# Sequence changes in a minibinder against Lactococcus Spx

Target, the transcriptional regulator Spx from Lactococcus: MIRLYYDLRNSSSRKAIEWFKSMNIEISIKRIQSITRGELLHALYLSDDGFTAILKGKAGNDIERMKNEVQQMNFSEAVDFILVHTELLKVPIILDENKLMIGFNSEEIRKFTSRAYRRLEV

Starting design, a 92-residue minibinder: MREFLSPKERKEQEERERKERNREYARKIKEFFEKRAGIVPSLAKHLEKAAAAGEPEELTLEDKKEMVAALERVFKKEVTIEDLEEFIAQYQ

This is the structural model for those sequences.
């Protein structure tokens, strides 16, 4: 099942939610603060650039300070810290068993089409 | 061509599906570590054999140490064997 982790203040999050609704695709929609350790690890597994892919780019002083702290942490510490400080994460984070999209891209989002279509094409 | 299966045939199909899931799991691990983490060809070959067999992967301690080192290169952080085992469980 497709899972979408969002922040309502984020326009890409709203656009992605609206796209899935317009396509009549059932998804699980959750606030970014509700992301679990397992889901975070799954996103890291699917990402091309690891922590760089999932953490916000340039942002306010508090975010940059926390990112510098994360650089000094081991893997487990970094994951635990991010789960406490989910404001560090880019939004939306959209994933299923084998696909990840961070942010909104109207062409890339199509990769989340129905599982039945994908089976027939293969 | 959908078929209705007997209980016995369904059990056999479930076993084939389990083995296919295990092959897919091993293949995903191989792809990650071979392409993104950079592992030696011998480890990649070991993972390929496990994928072909469709059984749970049996990794030696030395294999796990190499995979940990690869994750440390990918994530630029210290990684334990426990971290590795939790991380690869995400492929299932």
């Amino acid at each position: 099942m497709i899972r979408l982790y969002y922040d309502l203040r984020n326009s890409s999050s709203r656009k992605a939610i609206e796209w899935f609704k317009s396509m009549n695709i059932e998804i699980s929609i959750k606030r970014i603060q509700s992301i679990t350790r397992g889901e975070l690890l799954h996103a890291l597994y699917l990402s091309d650039d690891g922590f760089t892919a999932i953490l916000k780019g340039k942002a306010g002083n508090d975010i940059e300070r926390m990112k510098n702290e994360v650089q000094q942490m081991n893997f487990s510490e970094a994951v635990d810290f991010i789960l406490v400080h989910t404001e560090l994460l880019k939004v939306p984070i959209i994933l299923d068993e084998n696909k990840l999209m961070i942010g909104f891209n109207s062409e890339e989002i199509r990769k989340f089409t129905s599982r039945a279509y994908r089976r027939l094409e293969v | 061509m959908r078929e209705f299966l007997s209980p016995k045939e369904r059990k056999e199909q479930e076993e084939r599906e389990r083995k296919e899931r295990n092959r897919e799991y091993a293949r995903k691990i191989k792809e990650f570590f071979e392409k993104r983490a950079g592992i030696v060809p011998s480890l990649a070959k070991h993972l390929e054999k496990a994928a072909a067999a469709g059984e749970p992967e049996e990794l030696t301690l030395e294999d796990k140490k190499e995979m940990v080192a690869a994750l440390e290169r990918v994530f630029k952080k210290e990684v334990t064997i426990e971290d590795l085992e939790e991380f690869i469980a995400q492929y299932q």

The site on Spx combines helical residues, including R37, L41, L44, Y45, F51 and F75, with loops at S47–G50 and M73–N74. The starting binder meets it with helices 1, 3 and 4 and the loop joining the last two. All structures here are computed, and the effect of each mutation is inferred from the predicted interface rather than measured.

## Step 1. D83→F

Binder D83, in helix 4, rests against target F75. When binding is assessed for the D83→F variant, it is predicted to bind less strongly than the starting design, which is kept. The new ring reaches target L41, F75 and S76, so the added contacts bring no benefit. An aromatic side chain may be too bulky here.

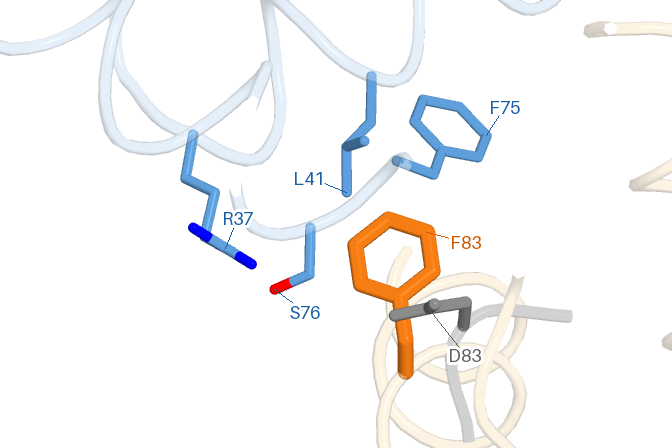
D83→F beside target R37, L41, F75 and S76, with the old side chain gray, the new one orange and target residues blue. Throughout, dashed lines are the polar contacts of just the one model drawn; the discussion ignores those that don't recur across predictions.

## Step 2. F32→I, K77→I and F87→L

Binder F32 in helix 1 touches target Y45, and F87 in helix 4 touches target L44 and Y45. Binder loop residue K77 lies against target F51, N74, F75 and A78 and hydrogen-bonds to the backbone of V70 and M73. Incorporating all three mutations is expected to reduce affinity sharply, and they are dropped. No reliable complex emerges. Lost aromatic packing and lost hydrogen bonds could both contribute.

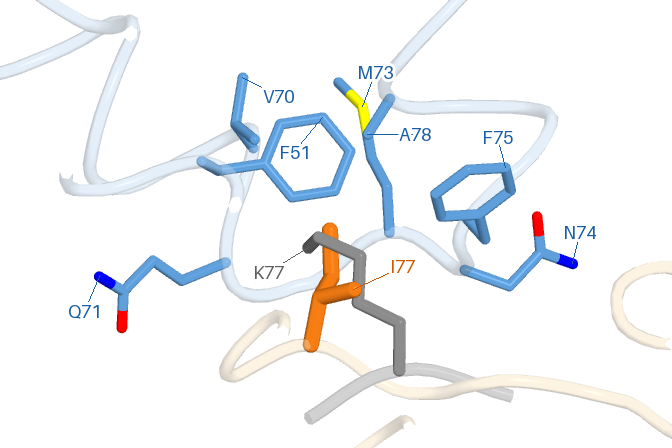
K77→I among target F51, V70, M73, N74, F75 and A78.

## Step 3. V74→Y

Binder V74, in helix 3, has no consistent contact with the target. With V74→Y, the binder is predicted to bind more readily, and this becomes the best design so far. The tyrosine lies against target G50 and hydrogen-bonds to the backbone of S47, D49 and G50. Its length and hydroxyl probably let it engage a loop that valine cannot reach.

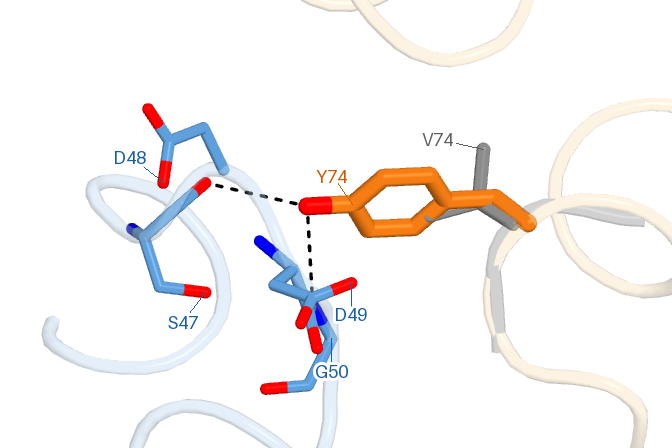
V74→Y beside target S47, D48, D49 and G50.

## Step 4. Q90→S

Binder Q90, in helix 4, touches target L41. Modeling suggests that the binder retains its affinity upon Q90→S, and the mutation is not carried forward. Serine still touches target L41, and its backbone hydrogen-bonds to target H42. A small polar residue appears sufficient here.

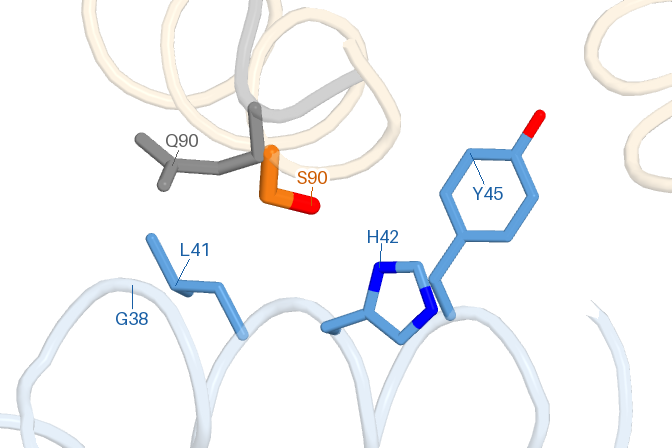
Q90→S with target G38, L41, H42 and Y45.

## Step 5. I29→L, F32→Q and K77→L

In binder helix 1, I29 hydrogen-bonds through its backbone to target Y45, which F32 also touches. Binder K77 bonds to the backbone of target V70 and M73. For this variant, predicted affinity declines steeply, and the best design so far stands. Its placement on Spx is uncertain. As in step 2, both F32 and K77 change, so no single mutation can be blamed.

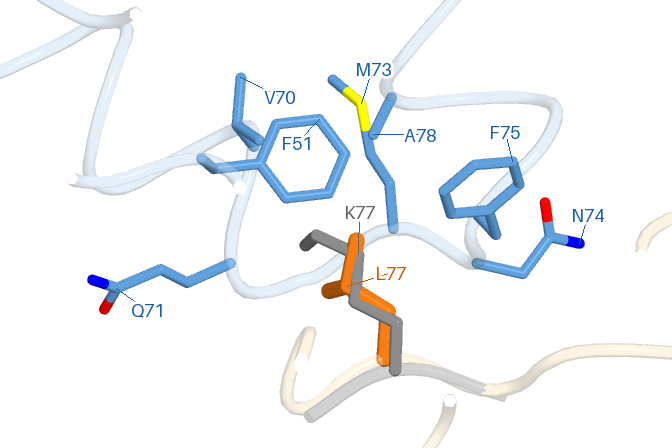
K77→L among target F51, V70, M73, N74, F75 and A78.

## Step 6. V79→Y, D83→S and E86→W

Binder loop residue V79 and helix 4 residue D83 contact target F75, while binder E86 touches target L41 and forms a salt bridge with R37. The combination is a large predicted loss for binding and is discarded. With no dependable binding geometry, the cause is unclear, though two bulky new rings could crowd the interface.

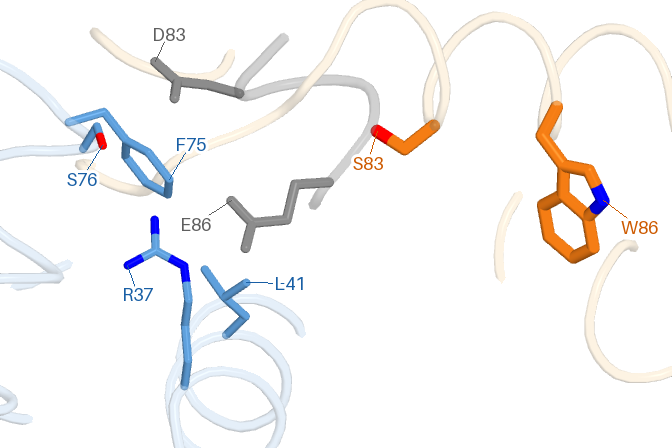
E86→W and D83→S laid onto the earlier pose, near target R37, L41, F75 and S76.

## Step 7. D83→Y

Binder D83 still sits against target F75. Assessed for binding, the D83→Y variant is predicted to bind far less strongly than the best design so far, so aspartate stays. The variant has no well-defined position on Spx. Together with step 1, this suggests that large rings fit poorly at position 83.

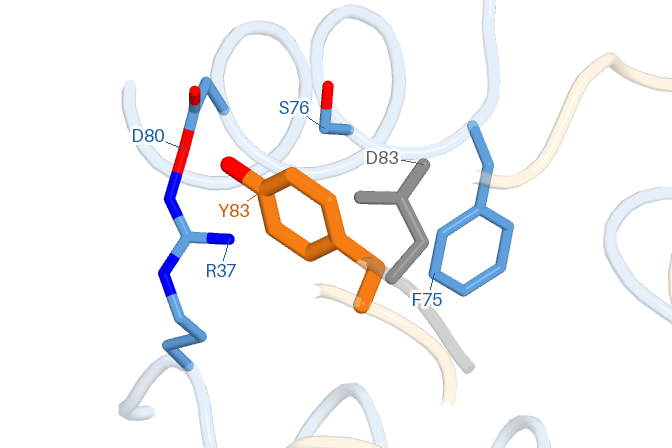
D83→Y with target R37, F75, S76 and D80.

## Step 8. Q90→R

Binder Q90 contacts target L41. Incorporating Q90→R is expected to reduce affinity greatly, and glutamine is kept. The modeled complex is too uncertain to show why. Since serine is tolerated, the likelier problem is arginine's length or positive charge, rather than the missing amide.

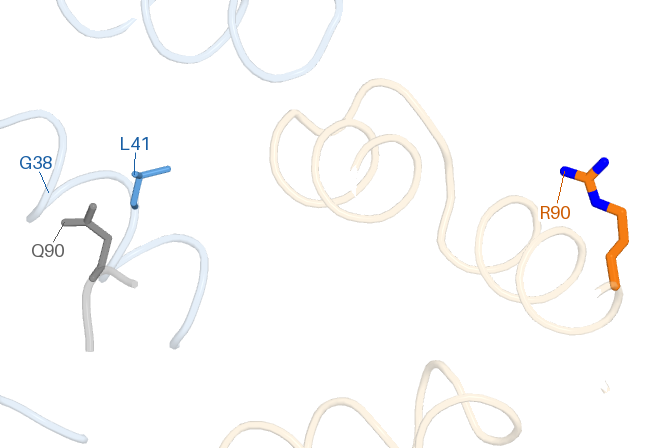
Q90→R laid onto the earlier pose, near target G38 and L41.

## Step 9. K77→I

Binder K77 runs along target F51, N74, F75 and A78 and bonds to the backbone of V70 and M73. With K77→I alone, the binder is predicted to bind less readily, so lysine stays. Isoleucine touches target F51, M73, N74 and F75 but makes neither hydrogen bond, and binder V79 loses its contact with target F75. Lysine probably suits this spot because it combines a nonpolar stem with an amine that can bond to backbone carbonyls.

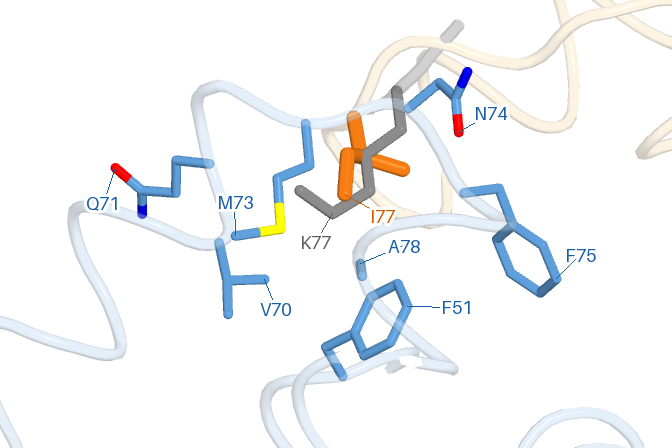
K77→I with target F51, V70, M73, N74, F75 and A78.

## Step 10. F32→L, E78→S and F87→E

Binder F32 touches target Y45, and binder F87 touches L44 and Y45. Binder loop residue E78 pairs with target F75 through a hydrogen bond between their backbones. Modeling suggests that the binder loses much of its affinity upon these mutations, and none is kept. No credible pose is found. A charge beside nonpolar target residues could be costly, but that effect is not isolated.

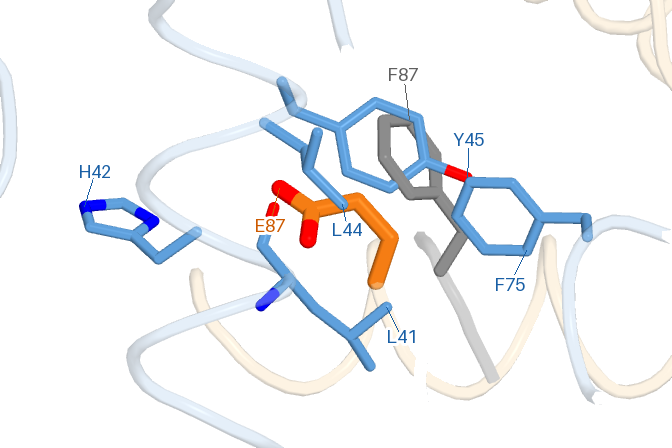
F87→E near target L41, H42, L44, Y45 and F75.

## Step 11. I88→L

Binder I88, in helix 4, makes no lasting target contact. For the I88→L variant, predicted affinity holds steady, and isoleucine is retained. Leucine also stays clear of Spx, although binder Q90 gains a contact with target H42. A conservative swap outside the interface plausibly matters little.

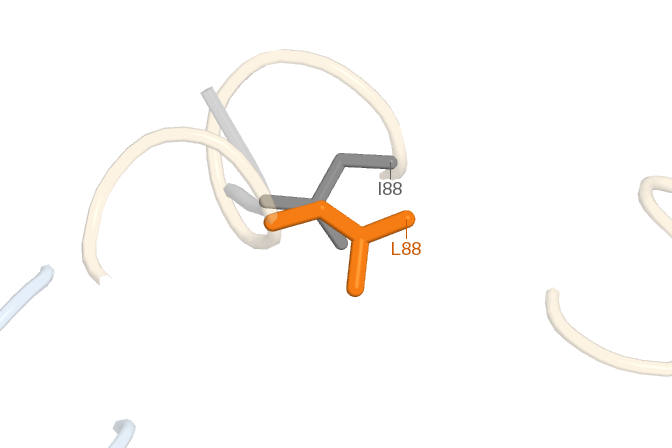
I88→L, with no target residue close enough to be drawn.

## Step 12. F32→P

Binder F32 rests against target Y45. F32→P is a large predicted loss for binding and is dropped. The binder can no longer be placed reliably. Proline removes the aromatic ring and lacks the backbone NH that supports a helix, so lost packing, distortion of helix 1 or both may be responsible.

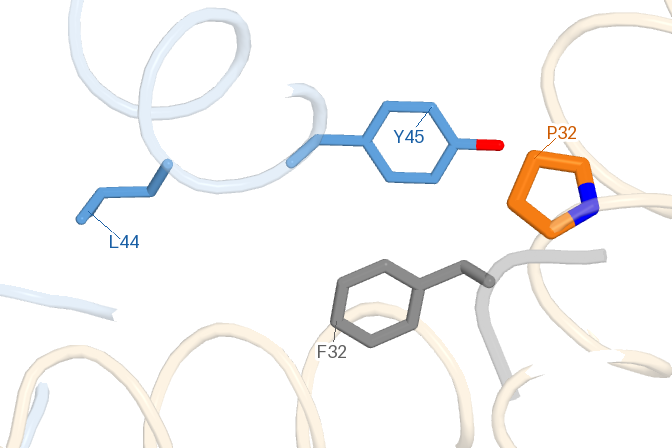
F32→P laid onto the earlier pose, beside target L44 and Y45.

## Step 13. L5→R

Binder L5 lies in a loop near the N terminus, with no regular target contact. When assessed, the L5→R variant is predicted to bind about as strongly as the best design so far, which is left unchanged. Arginine finds no stable partner on Spx either, which likely explains the tolerance.

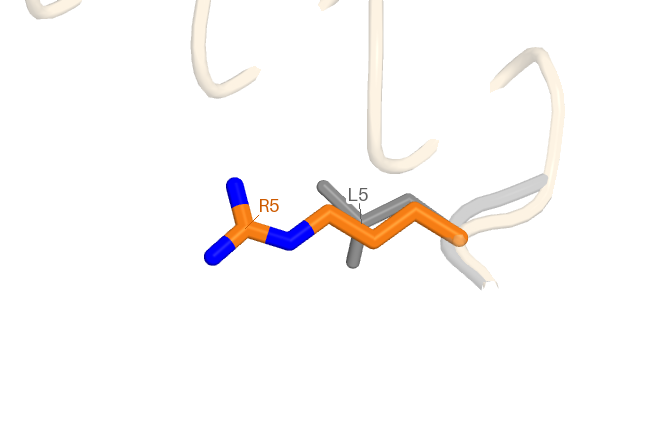
L5→R, with the old binder laid onto the new pose and no target residue near enough to draw.

## Step 14. V79→G

Binder V79, in the loop before helix 4, touches target F75. Incorporating V79→G is expected to reduce affinity severely, so valine stays. The variant gives no trustworthy complex. Glycine removes the nonpolar side chain and may also loosen the loop that positions binder K77 and E78.

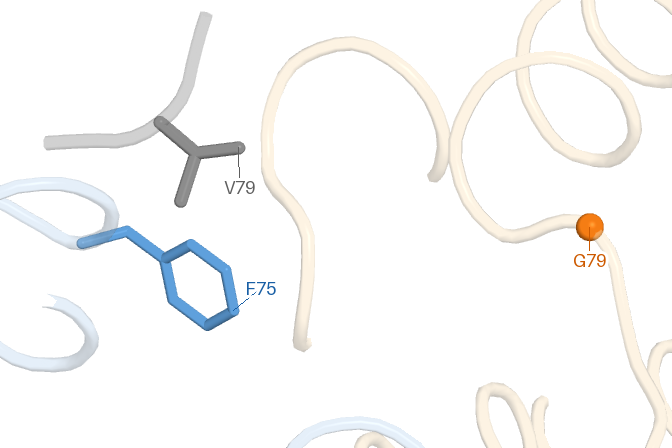
V79→G laid onto the earlier pose, beside target F75.

## Step 15. F75→R

The binder's own F75, in helix 3, nestles against target L44, G50, F51 and F75. With F75→R, the binder is predicted to bind far less readily, and phenylalanine is kept. The new contacts cannot be assigned with confidence. Burying a charge in this largely nonpolar patch is probably unfavorable.

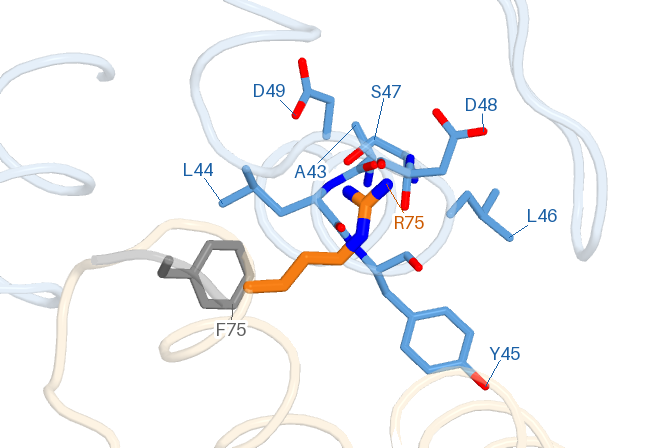
F75→R laid onto the earlier pose, near target A43 through D49.

## Step 16. Y91→M

Binder Y91, near the end of helix 4, touches target Y45. Modeling suggests that the binder gains affinity upon Y91→M, which joins V74→Y in the best design so far. Methionine keeps the Y45 contact, binder Q90 now touches target H42, and binder K28 loses a backbone hydrogen bond to target Y45. A flexible side chain may fit the ring more comfortably, though the contacts do not clearly explain the gain.

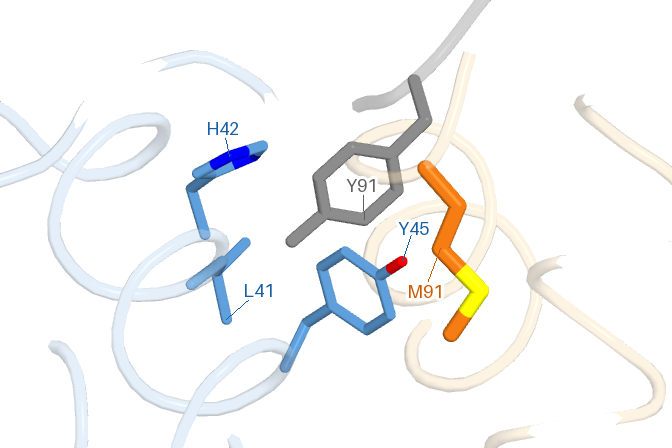
Y91→M with target L41, H42 and Y45.

## Step 17. E86→Y

Binder E86 touches target L41 and forms a salt bridge with target R37. For the E86→Y variant, predicted affinity holds steady, and glutamate is retained. Tyrosine only grazes L41, and binder Y74 loses its hydrogen bond to target D49. The salt bridge appears dispensable, perhaps because water competes for both charges.

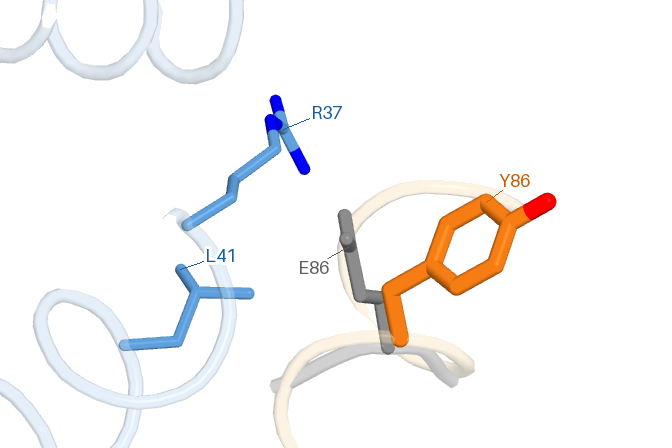
E86→Y beside target R37 and L41.

## Step 18. K28→R, E57→P and F87→I

Binder K28 in helix 1 only brushes target Y45, E97 and N98. Binder loop residue E57 has no consistent target contact, and F87 touches target L44 and Y45. The combination is a predicted gain for binding, and all three mutations are carried forward.

Binder R28 forms a salt bridge with target E97, P57 stays off the interface, and I87 contacts target F75 instead. Binder Q90 adds a hydrogen bond to target H42 and a contact with Y45. The new charge pair, a stiffer loop or a reseated helix 4 could each help, but their contributions cannot be separated.

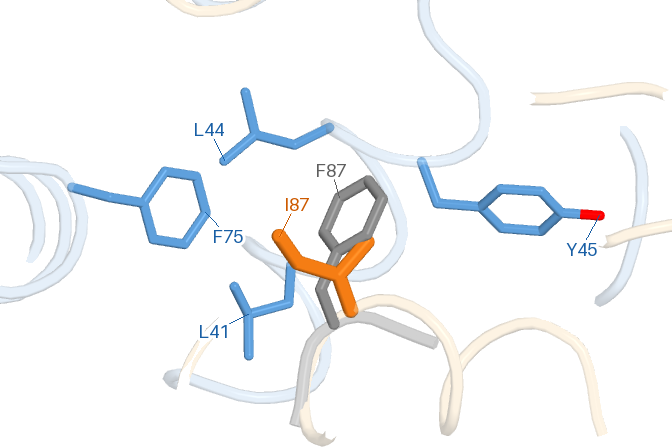
F87→I among target L41, L44, Y45 and F75.

## Step 19. R28→K, Y74→F and M91→I

Binder R28 pairs with target E97, Y74 hydrogen-bonds to the backbone of target G50, and M91 touches target Y45. Assessed for binding, the variant is predicted to bind less strongly than the best design so far and is set aside.

Binder K28 hydrogen-bonds to target Y45 and N98 but lacks the salt bridge. Binder F74 lies along target D48–G50 without a hydrogen bond, and I91 still touches target Y45. Binder Q90 loses the contacts it gained in step 18. The missing polar interactions may explain the decline, though no mutation is tested alone.

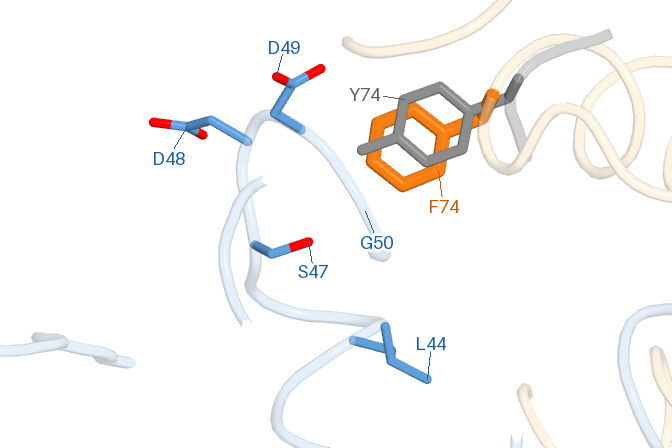
Y74→F beside target L44, S47, D48, D49 and G50.

## The best design

The best design overall comes from step 18. It carries K28→R, E57→P, V74→Y, F87→I and Y91→M, and it is predicted to bind far more strongly than the start, with a confidently modeled interface.

Its sequence: MREFLSPKERKEQEERERKERNREYARRIKEFFEKRAGIVPSLAKHLEKAAAAGEPPELTLEDKKEMVAALERYFKKEVTIEDLEEIIAQMQ

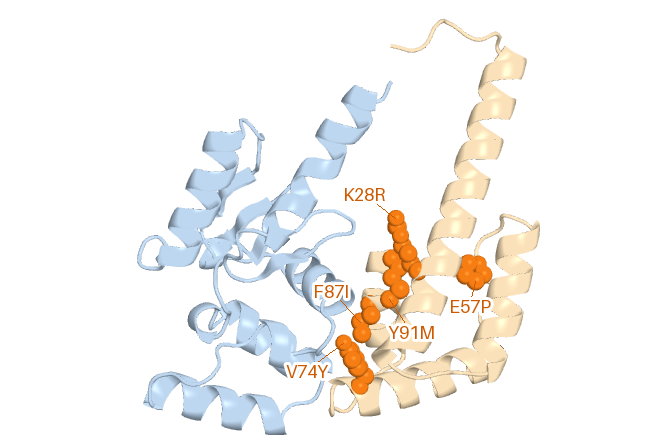
The whole final complex, with the target pale blue, the binder pale orange and side chains that differ from the start as orange spheres.

## What Spx wants from a binder

The predictions favor nonpolar packing around target F51 and F75, supplied by binder F75 and V79. They also favor side chains that reach the target's backbone: lysine at binder position 77 for target V70 and M73, and tyrosine at 74 for the loop around target G50. Binder R36 and E78 also bond to the target's backbone, though neither is tested alone.

Around target Y45, the favored design keeps phenylalanine at 32 and uses methionine at 91. Arginine at 28, facing target E97, and isoleucine at 87 are supported only as a group with proline at 57. Binder position 90 accepts glutamine or serine, and the salt bridge from 86 seems optional.

The predictions argue against aromatic rings at binder position 83, arginine at 75 or 90, isoleucine at 77, proline at 32 and glycine at 79.